# Antibody Fv designs against ribonuclease P protein component 4

The target was ribonuclease P protein component 4 from Candidatus Aenigmatarchaeota archaeon.

Target sequence: MSNRGRGEKPEYQLKIARERITELFNQAENAEPEFADRYVQIARKIGMRFNVRIPKELRRKFCHKCCSFLQTSRTSRIRTKNHILEIECLKCGKRNRYPMRKTS

Starting Fv, numbered sequentially along each chain: VH: EVKLVESGGGLVQPGGSRKLSCAASGFTFSKYSMAWVRQAPGKGPEWVAFIIGYADNKYYADTVTGRFTISRENAKNTLYLEMSSLRSEDTAMYYCARFLGRYSPSYGMGYWGQGTSVTVSS VL: DVVMTQTPLSLPVSLGDQASISCRSSQSLVVGGLSNFLHWYLQKPGQSPKLLIYKVSNRASGVPDRFSGSGSGTDFTLKISRVEAEDLGVYFCSQSLTDEYTFGGGTKLEIK

Backbone model:
């Protein structure tokens, strides 16, 4: 007998986990500053527990070194040059760089 | 109802100083980012400075850096702009604005005062 | 600096017409596949600017659904499906991606 439900249980749990991750990032955006980082930590724990990647657009909303929630001008500065997006965390100084170029 | 009322404008000679005030009501003042935006006659708006809600972060346009200081007094629900070394190109209507979202300026400026005029002329 | 360029400078229309206003940034406004840093304002004669559209496509409170915003990257558009007299004035786009917070030069919507 299989020791796991492969069909609906993993898919159903993944859907709930994704919805909760998204909700936590929405709450972080409007939270008191001292709670915003905690919501990011909870979202990351959900992703690890359920083996769900945090969506690309949300991965750019926190610092990958110190895990602080990034809000433009409050906890981060955003610059673009040479088709690279640079997001500087103002809490730890980490510069997170992402390619933006659409190469044809 | 969010309300912003600017004051302190007027005529000033080049090299002079001015302190603008913006009286705010209808919201939790300390939690919102706020800005000064100016508009010269016949021109579009130009942001001057903003201050981040809950934090001390202050940002200035290159055209005013070193000459203008944004500040606020939460106990009085008042935003300030101290202007020094004024030049003729600083002549404009000066607006106080509040950003739409709490803490972050990335949501645009949802509420504006009616402005106070500053004229720098000899 | 991020430069915001609007076209046309002046847009004469008849009431009831559709109007379309373009805004172009000198640098991409995309973060994480989203372009949430472009806003539109309307300034009527003798008034301060009023927020119309925030984060590309979201209408501010009280803004009629005949206003819509779209775009991504460097190219953004404001559309008015049926122009009314209260829509006349100067439209400005602005960017909030960088801490420079620059505005476009404006597009005057006026009656033919």
């Amino acid at each position: 007998m299989s020791n796991r439900g492969r069909g609906e249980k993993p898919e159903y749990q993944l859907k709930i986990a994704r919805e909760r991750i998204t909700e936590l990032f929405n709450q972080a955006e409007n939270a008191e500053p001292e709670f915003a980082d905690r919501y990011v930590q909870i979202a990351r724990k959900i992703g690890m527990r359920f083996n769900v990647r945090i969506p690309k657009e949300l991965r750019r909303k926190f610092c990958h070194k110190c895990c602080s929630f990034l809000q433009t001008s409050r906890t981060s500065r955003i610059r673009t040059k040479n088709h690279i997006l640079e997001i500087e965390c103002l809490k730890c100084g980490k510069r997170n760089r992402y390619p933006m170029r659409k190469t044809s | 109802e969010v309300k912003l009322v600017e004051s302190g404008g007027g005529l000033v000679q080049p090299g002079g100083s001015r302190k603008l005030s913006c009286a705010a009501s209808g919201f939790t003042f300390s939690k919102y980012s706020m800005a000064w935006v100016r508009q010269a006659p016949g021109k579009g708006p130009e942001w001057v400075a903003f201050i981040i809600g809950y934090a001390d972060n202050k940002y200035y346009a290159d055209t005013v850096t070193g000459r203008f200081t944004i500040s606020r007094e939460n106990a009085k629900n008042t935003l300030y702009l101290e202007m020094s070394s004024l030049r003729s190109e600083d002549t404009a209507m000066y607006y106080c604005a509040r950003f739409l979202g709490r803490y972050s300026p990335s949501y645009g400026m949802g509420y504006w005062g009616q402005g106070t005029s500053v004229t720098v002329s000899s | 600096d991020v430069v915001m360029t609007q076209t046309p400078l002046s847009l004469p229309v008849s009431l009831g017409d559709q109007a379309s206003i373009s805004c172009r940034s000198s640098q991409s406004l995309v973060v994480g596949g989203l372009s949430n840093f472009l806003h539109w304002y309307l300034q009527k004669p003798g008034q301060s600017p009023k927020l119309l559209i925030y984060k590309v496509s979201n209408r501010a409170s009280g803004v009629p659904d005949r206003f819509s915003g779209s775009g991504s990257g460097t190219d953004f558009t404001l559309k008015i499906s049926r122009v009314e007299a209260e829509d006349l004035g100067v439209y400005f786009c602005s960017q909030s991606l960088t801490d420079e917070y620059t505005f476009g030069g404006g597009t005057k919507l006026e009656i033919k």

All structures were predicted, and each effect came from comparing computed interfaces rather than from measurement.

(1) Light-chain L34Y and F37R, both in CDR-L1, placed the design above the starting Fv in predicted binding, making it the incumbent. Leucine had rested against target E57; tyrosine contacted target R60, I78 and I87 and hydrogen-bonded to the R60 backbone. Arginine hydrogen-bonded to target T72, which phenylalanine had only grazed. The new polar groups may have outweighed the loss of a salt bridge between heavy-chain K31 and target E32, but neither edit could be credited alone.

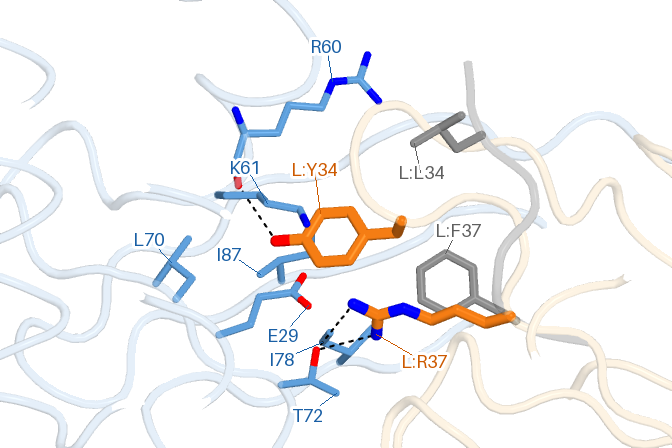
Light-chain L34Y and F37R near target R60, T72, I78 and I87, with the old binder laid onto the new pose (old side chains gray, new orange, target blue). Throughout, dashed lines are the polar contacts of just the one model drawn; the description keeps to bonds found in a majority of the models.

(2) With light-chain T98D in CDR-L3, the target was predicted to be held far more weakly. Threonine had lain against target I78, R79 and T80, and the edited Fv could not be placed reliably. A charged carboxylate was probably ill suited beside the hydrophobic isoleucine.

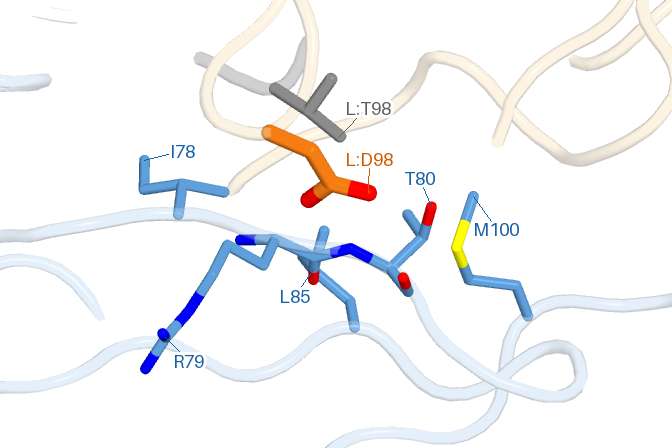
Light-chain T98D, overlaid on the earlier pose, near target I78, R79 and T80.

(3) As a result of heavy-chain R102G in CDR-H3, predicted affinity increased, and the edit was kept. Arginine had only brushed target N30, and glycine made no lasting contact. Light-chain Y34 switched its hydrogen bond from the backbone of target R60 to that of L70. Removing a long, little-used side chain may have let the heavy-chain loop settle more easily.

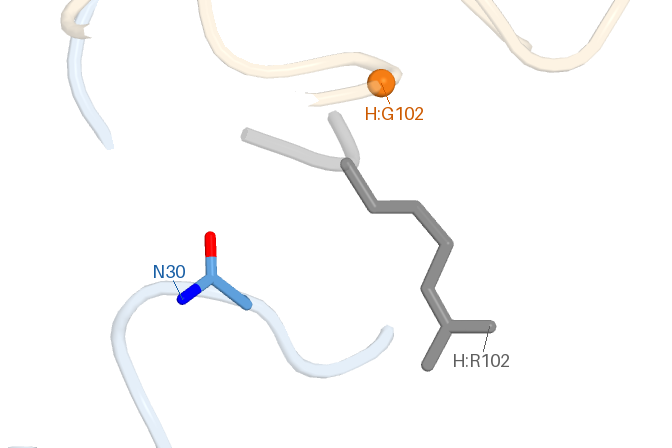
Heavy-chain R102G beside target N30.

(4) Heavy-chain F99E in CDR-H3 put the design far below the incumbent in predicted binding. Neither residue touched the target consistently, so direct contacts did not explain the result. Hydrogen bonds from light-chain S28 to target R101 and light-chain D99 to target S73 disappeared, suggesting that phenylalanine supported the loops from within the Fv.

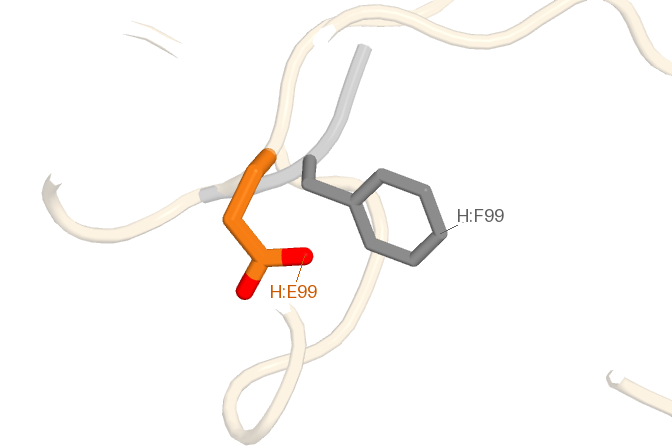
Heavy-chain F99E, with no target residue close enough to draw.

(5) With heavy-chain Y103F and S106K in CDR-H3, the Fv was expected to hold the target more weakly. Phenylalanine preserved tyrosine's packing against target N30 and R74, while lysine reached target E29 where serine had skimmed T72. Hydrogen bonds from heavy-chain N57 to target S73 and heavy-chain Y107 to target N30 were lost. Those losses may have been the cost, and either edit could have been responsible.

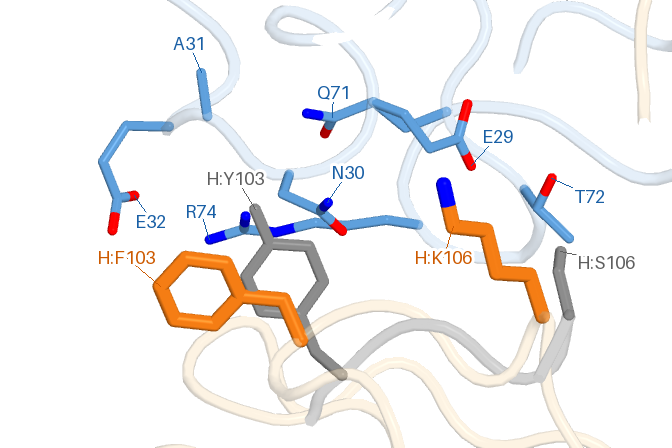
Heavy-chain Y103F and S106K near target E29, N30, T72 and R74.

(6) Following heavy-chain P105T in CDR-H3, computed affinity decreased. Proline had packed against target S73, which threonine scarcely reached, and the backbone hydrogen bond between light-chain S28 and target R101 was lost again. The rigid ring probably provided both a contact surface and a useful loop shape.

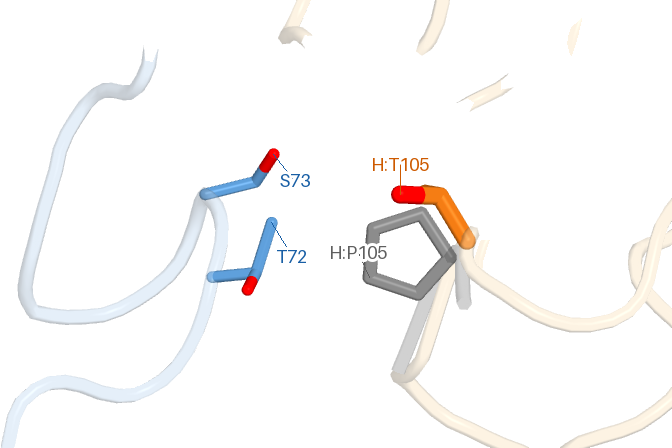
Heavy-chain P105T beside target T72 and S73.

(7) Light-chain G33A in CDR-L1 and T98Y in CDR-L3 placed predicted binding far below the incumbent's. Glycine had lightly touched target E57, R60 and K61, and threonine had packed against target I78 and R79. No dependable pose emerged. Added bulk at either site could have crowded the interface.

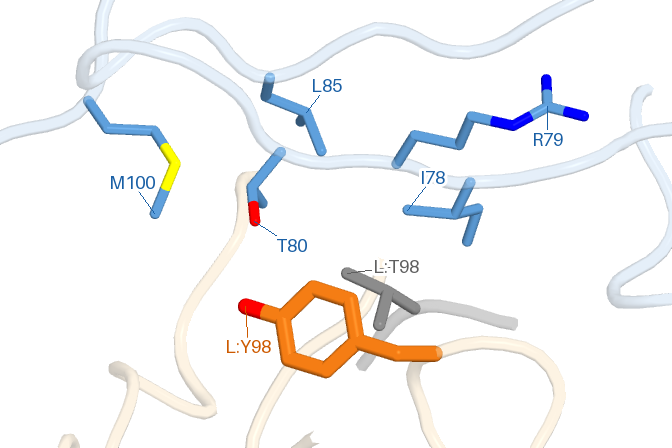
Light-chain T98Y near target I78, R79 and T80.

(8) With heavy-chain S106V in CDR-H3 and light-chain G32R in CDR-L1, the modelled hold on the target was far weaker. Serine had grazed target T72, and glycine target R60, L85, I87 and Y98. Arginine may have been too large or repelled by target R60, but the pose was uncertain and valine's share unknown.

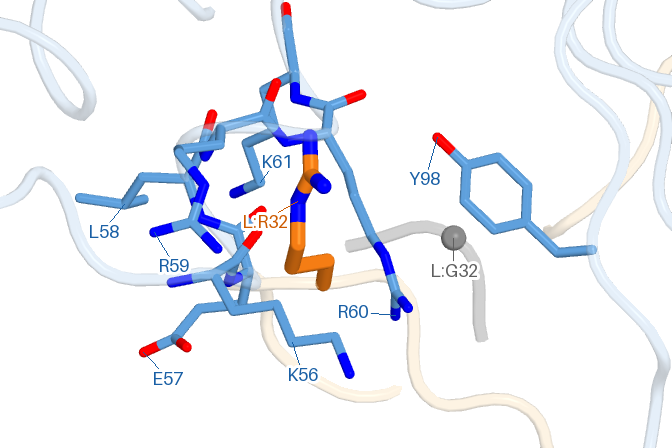
Light-chain G32R, overlaid on the earlier pose, near target K56, E57, R60 and K61.

(9) As a result of light-chain G32N alone, predicted affinity fell. Asparagine packed against target K56, E57 and R60, and neighbouring light-chain G33 gained hydrogen bonds to target E57 and K61. However, light-chain S28 and V31 lost contacts with target R101 and M100, respectively. CDR-L1 appeared to have traded its grip near the target's C-terminus for less useful contacts around the helix.

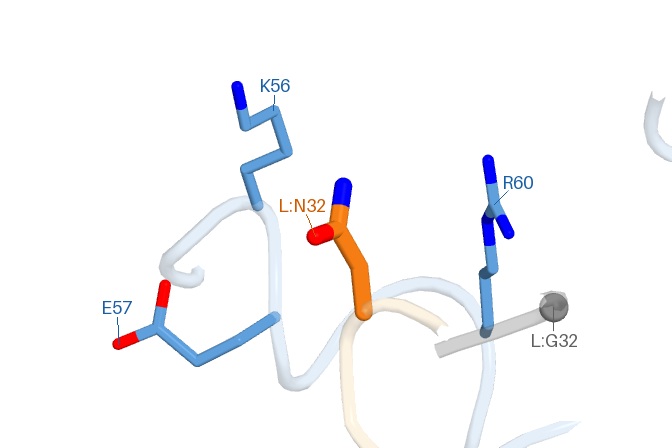
Light-chain G32N near target K56, E57 and R60, with the old binder laid onto the new pose.

(10) Light-chain L97F in CDR-L3 ranked below the incumbent in predicted binding. Phenylalanine met target L85 as leucine had, while light-chain Y34 lost its packing against target K61. The ring found no new partner and may have nudged CDR-L1 aside.

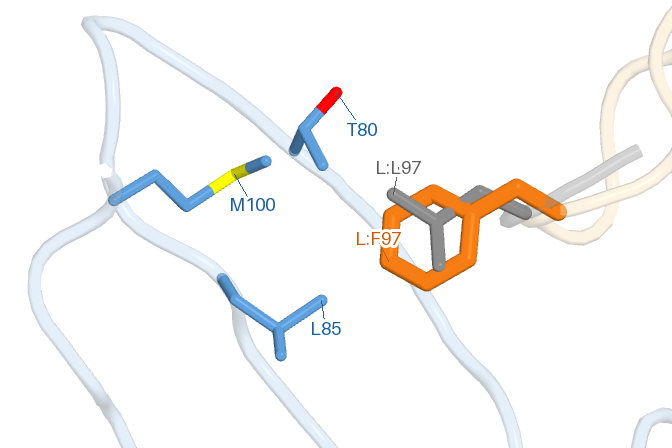
Light-chain L97F among target T80, L85 and M100.

(11) With light-chain D99F in CDR-L3, the target was expected to be held far more weakly. Aspartate had hydrogen-bonded to target S73 and the I78 backbone, paired its own backbone with that of I78, and packed against R77 and I78. The new design had no reliable pose, probably because a bulky nonpolar ring could not replace the carboxylate's hydrogen bonds.

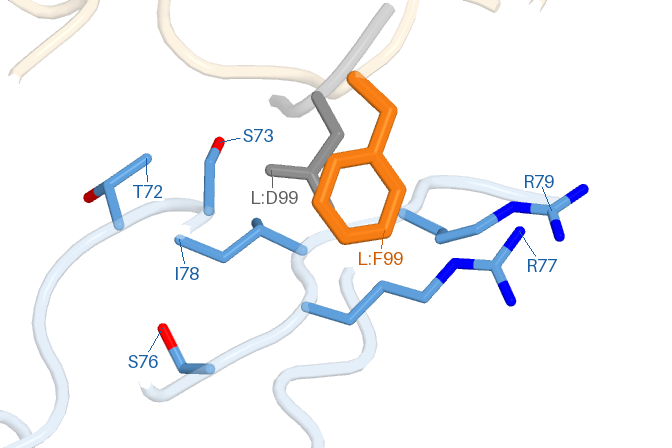
Light-chain D99F, overlaid on the earlier pose, near target S73, R77 and I78.

(12) Following light-chain Q27H in CDR-L1, predicted affinity rose, and this design became the incumbent. Glutamine had packed against target M100; histidine kept that contact, added target H83 and K102, and hydrogen-bonded to H83. Its flat, polar ring seemed to suit this mixed surface. Elsewhere, the backbones of heavy-chain G101 and Y103 replaced heavy-chain Y107 in bonding to target N30, while light-chain Y34 lost its bond to target L70 and its packing against I87.

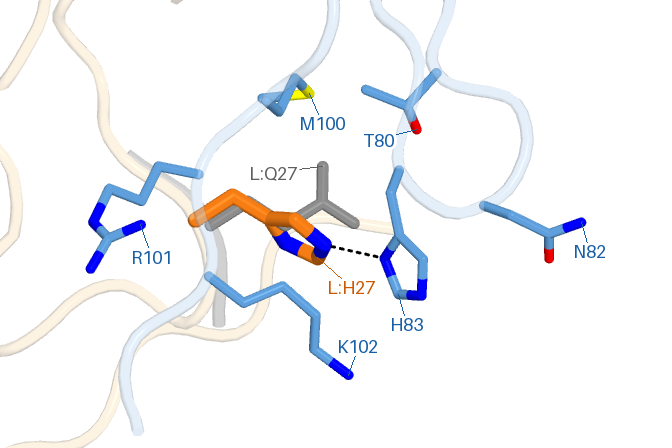
Light-chain Q27H near target H83, M100 and K102.

(13) Light-chain Y34V in CDR-L1 placed the design below the incumbent in computed binding. Tyrosine had packed against target K61 and I78, whereas valine only skimmed I78 and I87. Light-chain V31 also lost target M100. New hydrogen bonds elsewhere apparently did not make up for the shorter side chain.

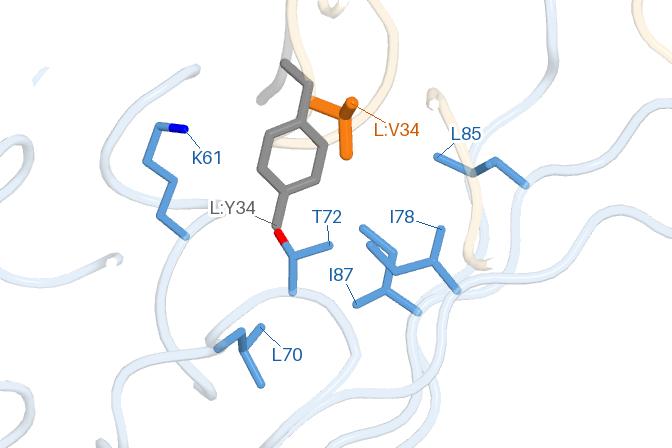
Light-chain Y34V near target K61, I78 and I87.

(14) With light-chain G32L and Y34L in CDR-L1, the predicted hold was far weaker. Light-chain L32 met target K56, E57 and R60, as asparagine had, while light-chain L34 kept target I78 but not K61. Heavy-chain G101 and Y103 lost their backbone bonds to target N30. The edits were not separated, but the result agreed with preferences for glycine and tyrosine at these sites.

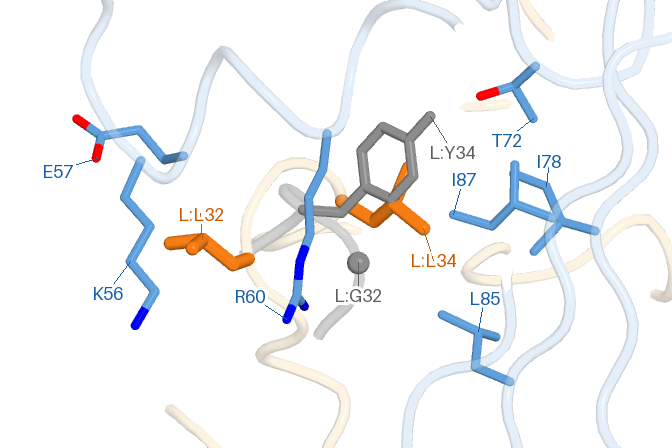
Light-chain G32L and Y34L near target K56, E57, R60 and I78.

(15) As a result of light-chain L97W in CDR-L3, modelled affinity dropped sharply. Tryptophan retained leucine's contact with target L85 and added M100, but light-chain R24, S28 and R37 lost interactions with target T103, R101 and T72, respectively. Together with the milder loss for phenylalanine, this suggested that increasing bulk here displaced CDR-L1.

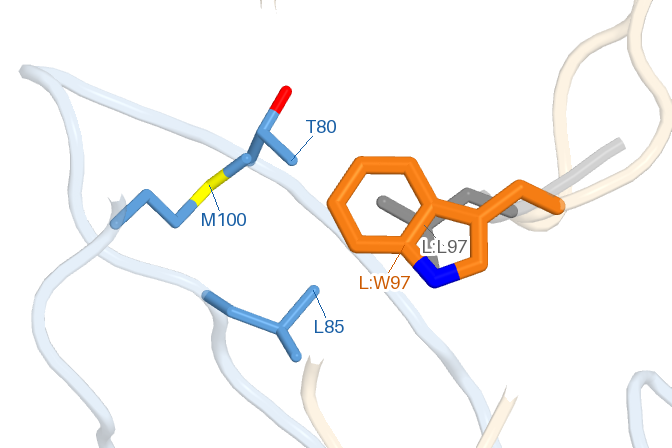
Light-chain L97W among target T80, L85 and M100.

Design 12 was the best overall, combining heavy-chain R102G with light-chain Q27H, L34Y and F37R. Its interface was confidently modelled, and its predicted binding was far better than that of the starting Fv.

Final sequence: VH: EVKLVESGGGLVQPGGSRKLSCAASGFTFSKYSMAWVRQAPGKGPEWVAFIIGYADNKYYADTVTGRFTISRENAKNTLYLEMSSLRSEDTAMYYCARFLGGYSPSYGMGYWGQGTSVTVSS VL: DVVMTQTPLSLPVSLGDQASISCRSSHSLVVGGYSNRLHWYLQKPGQSPKLLIYKVSNRASGVPDRFSGSGSGTDFTLKISRVEAEDLGVYFCSQSLTDEYTFGGGTKLEIK

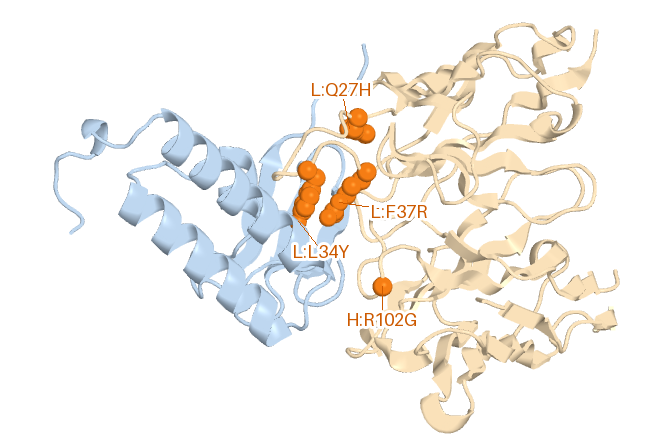
The final complex, with the target pale blue, the binder pale orange and side chains that differ from the start as orange spheres.

The predictions favored a CDR-L3 fitted closely to the target's strands: hydrogen-bonding light-chain D99 at target S73 and I78, compact light-chain T98 against target I78, and aliphatic light-chain L97 on target L85. In CDR-L1 they favored polar rings, with light-chain H27 at target H83 and M100 and light-chain Y34 spanning target K61 and I78. Light-chain R37, never tested alone, bonded to target T72 and formed a salt bridge with E29. The heavy chain did best with small G102 and rigid P105, while its N57 and Y59 hydrogen-bonded to the target S73 backbone and its CDR-H3 to target E29, N30 and E32.

The predictions disfavored aromatic residues at light-chain 97 and 99, added side chains at light-chain 32, and acidic residues at light-chain 98 or heavy-chain 99. They also went against designs that gave up the backbone bond between light-chain S28 and target R101, even when new contacts formed elsewhere.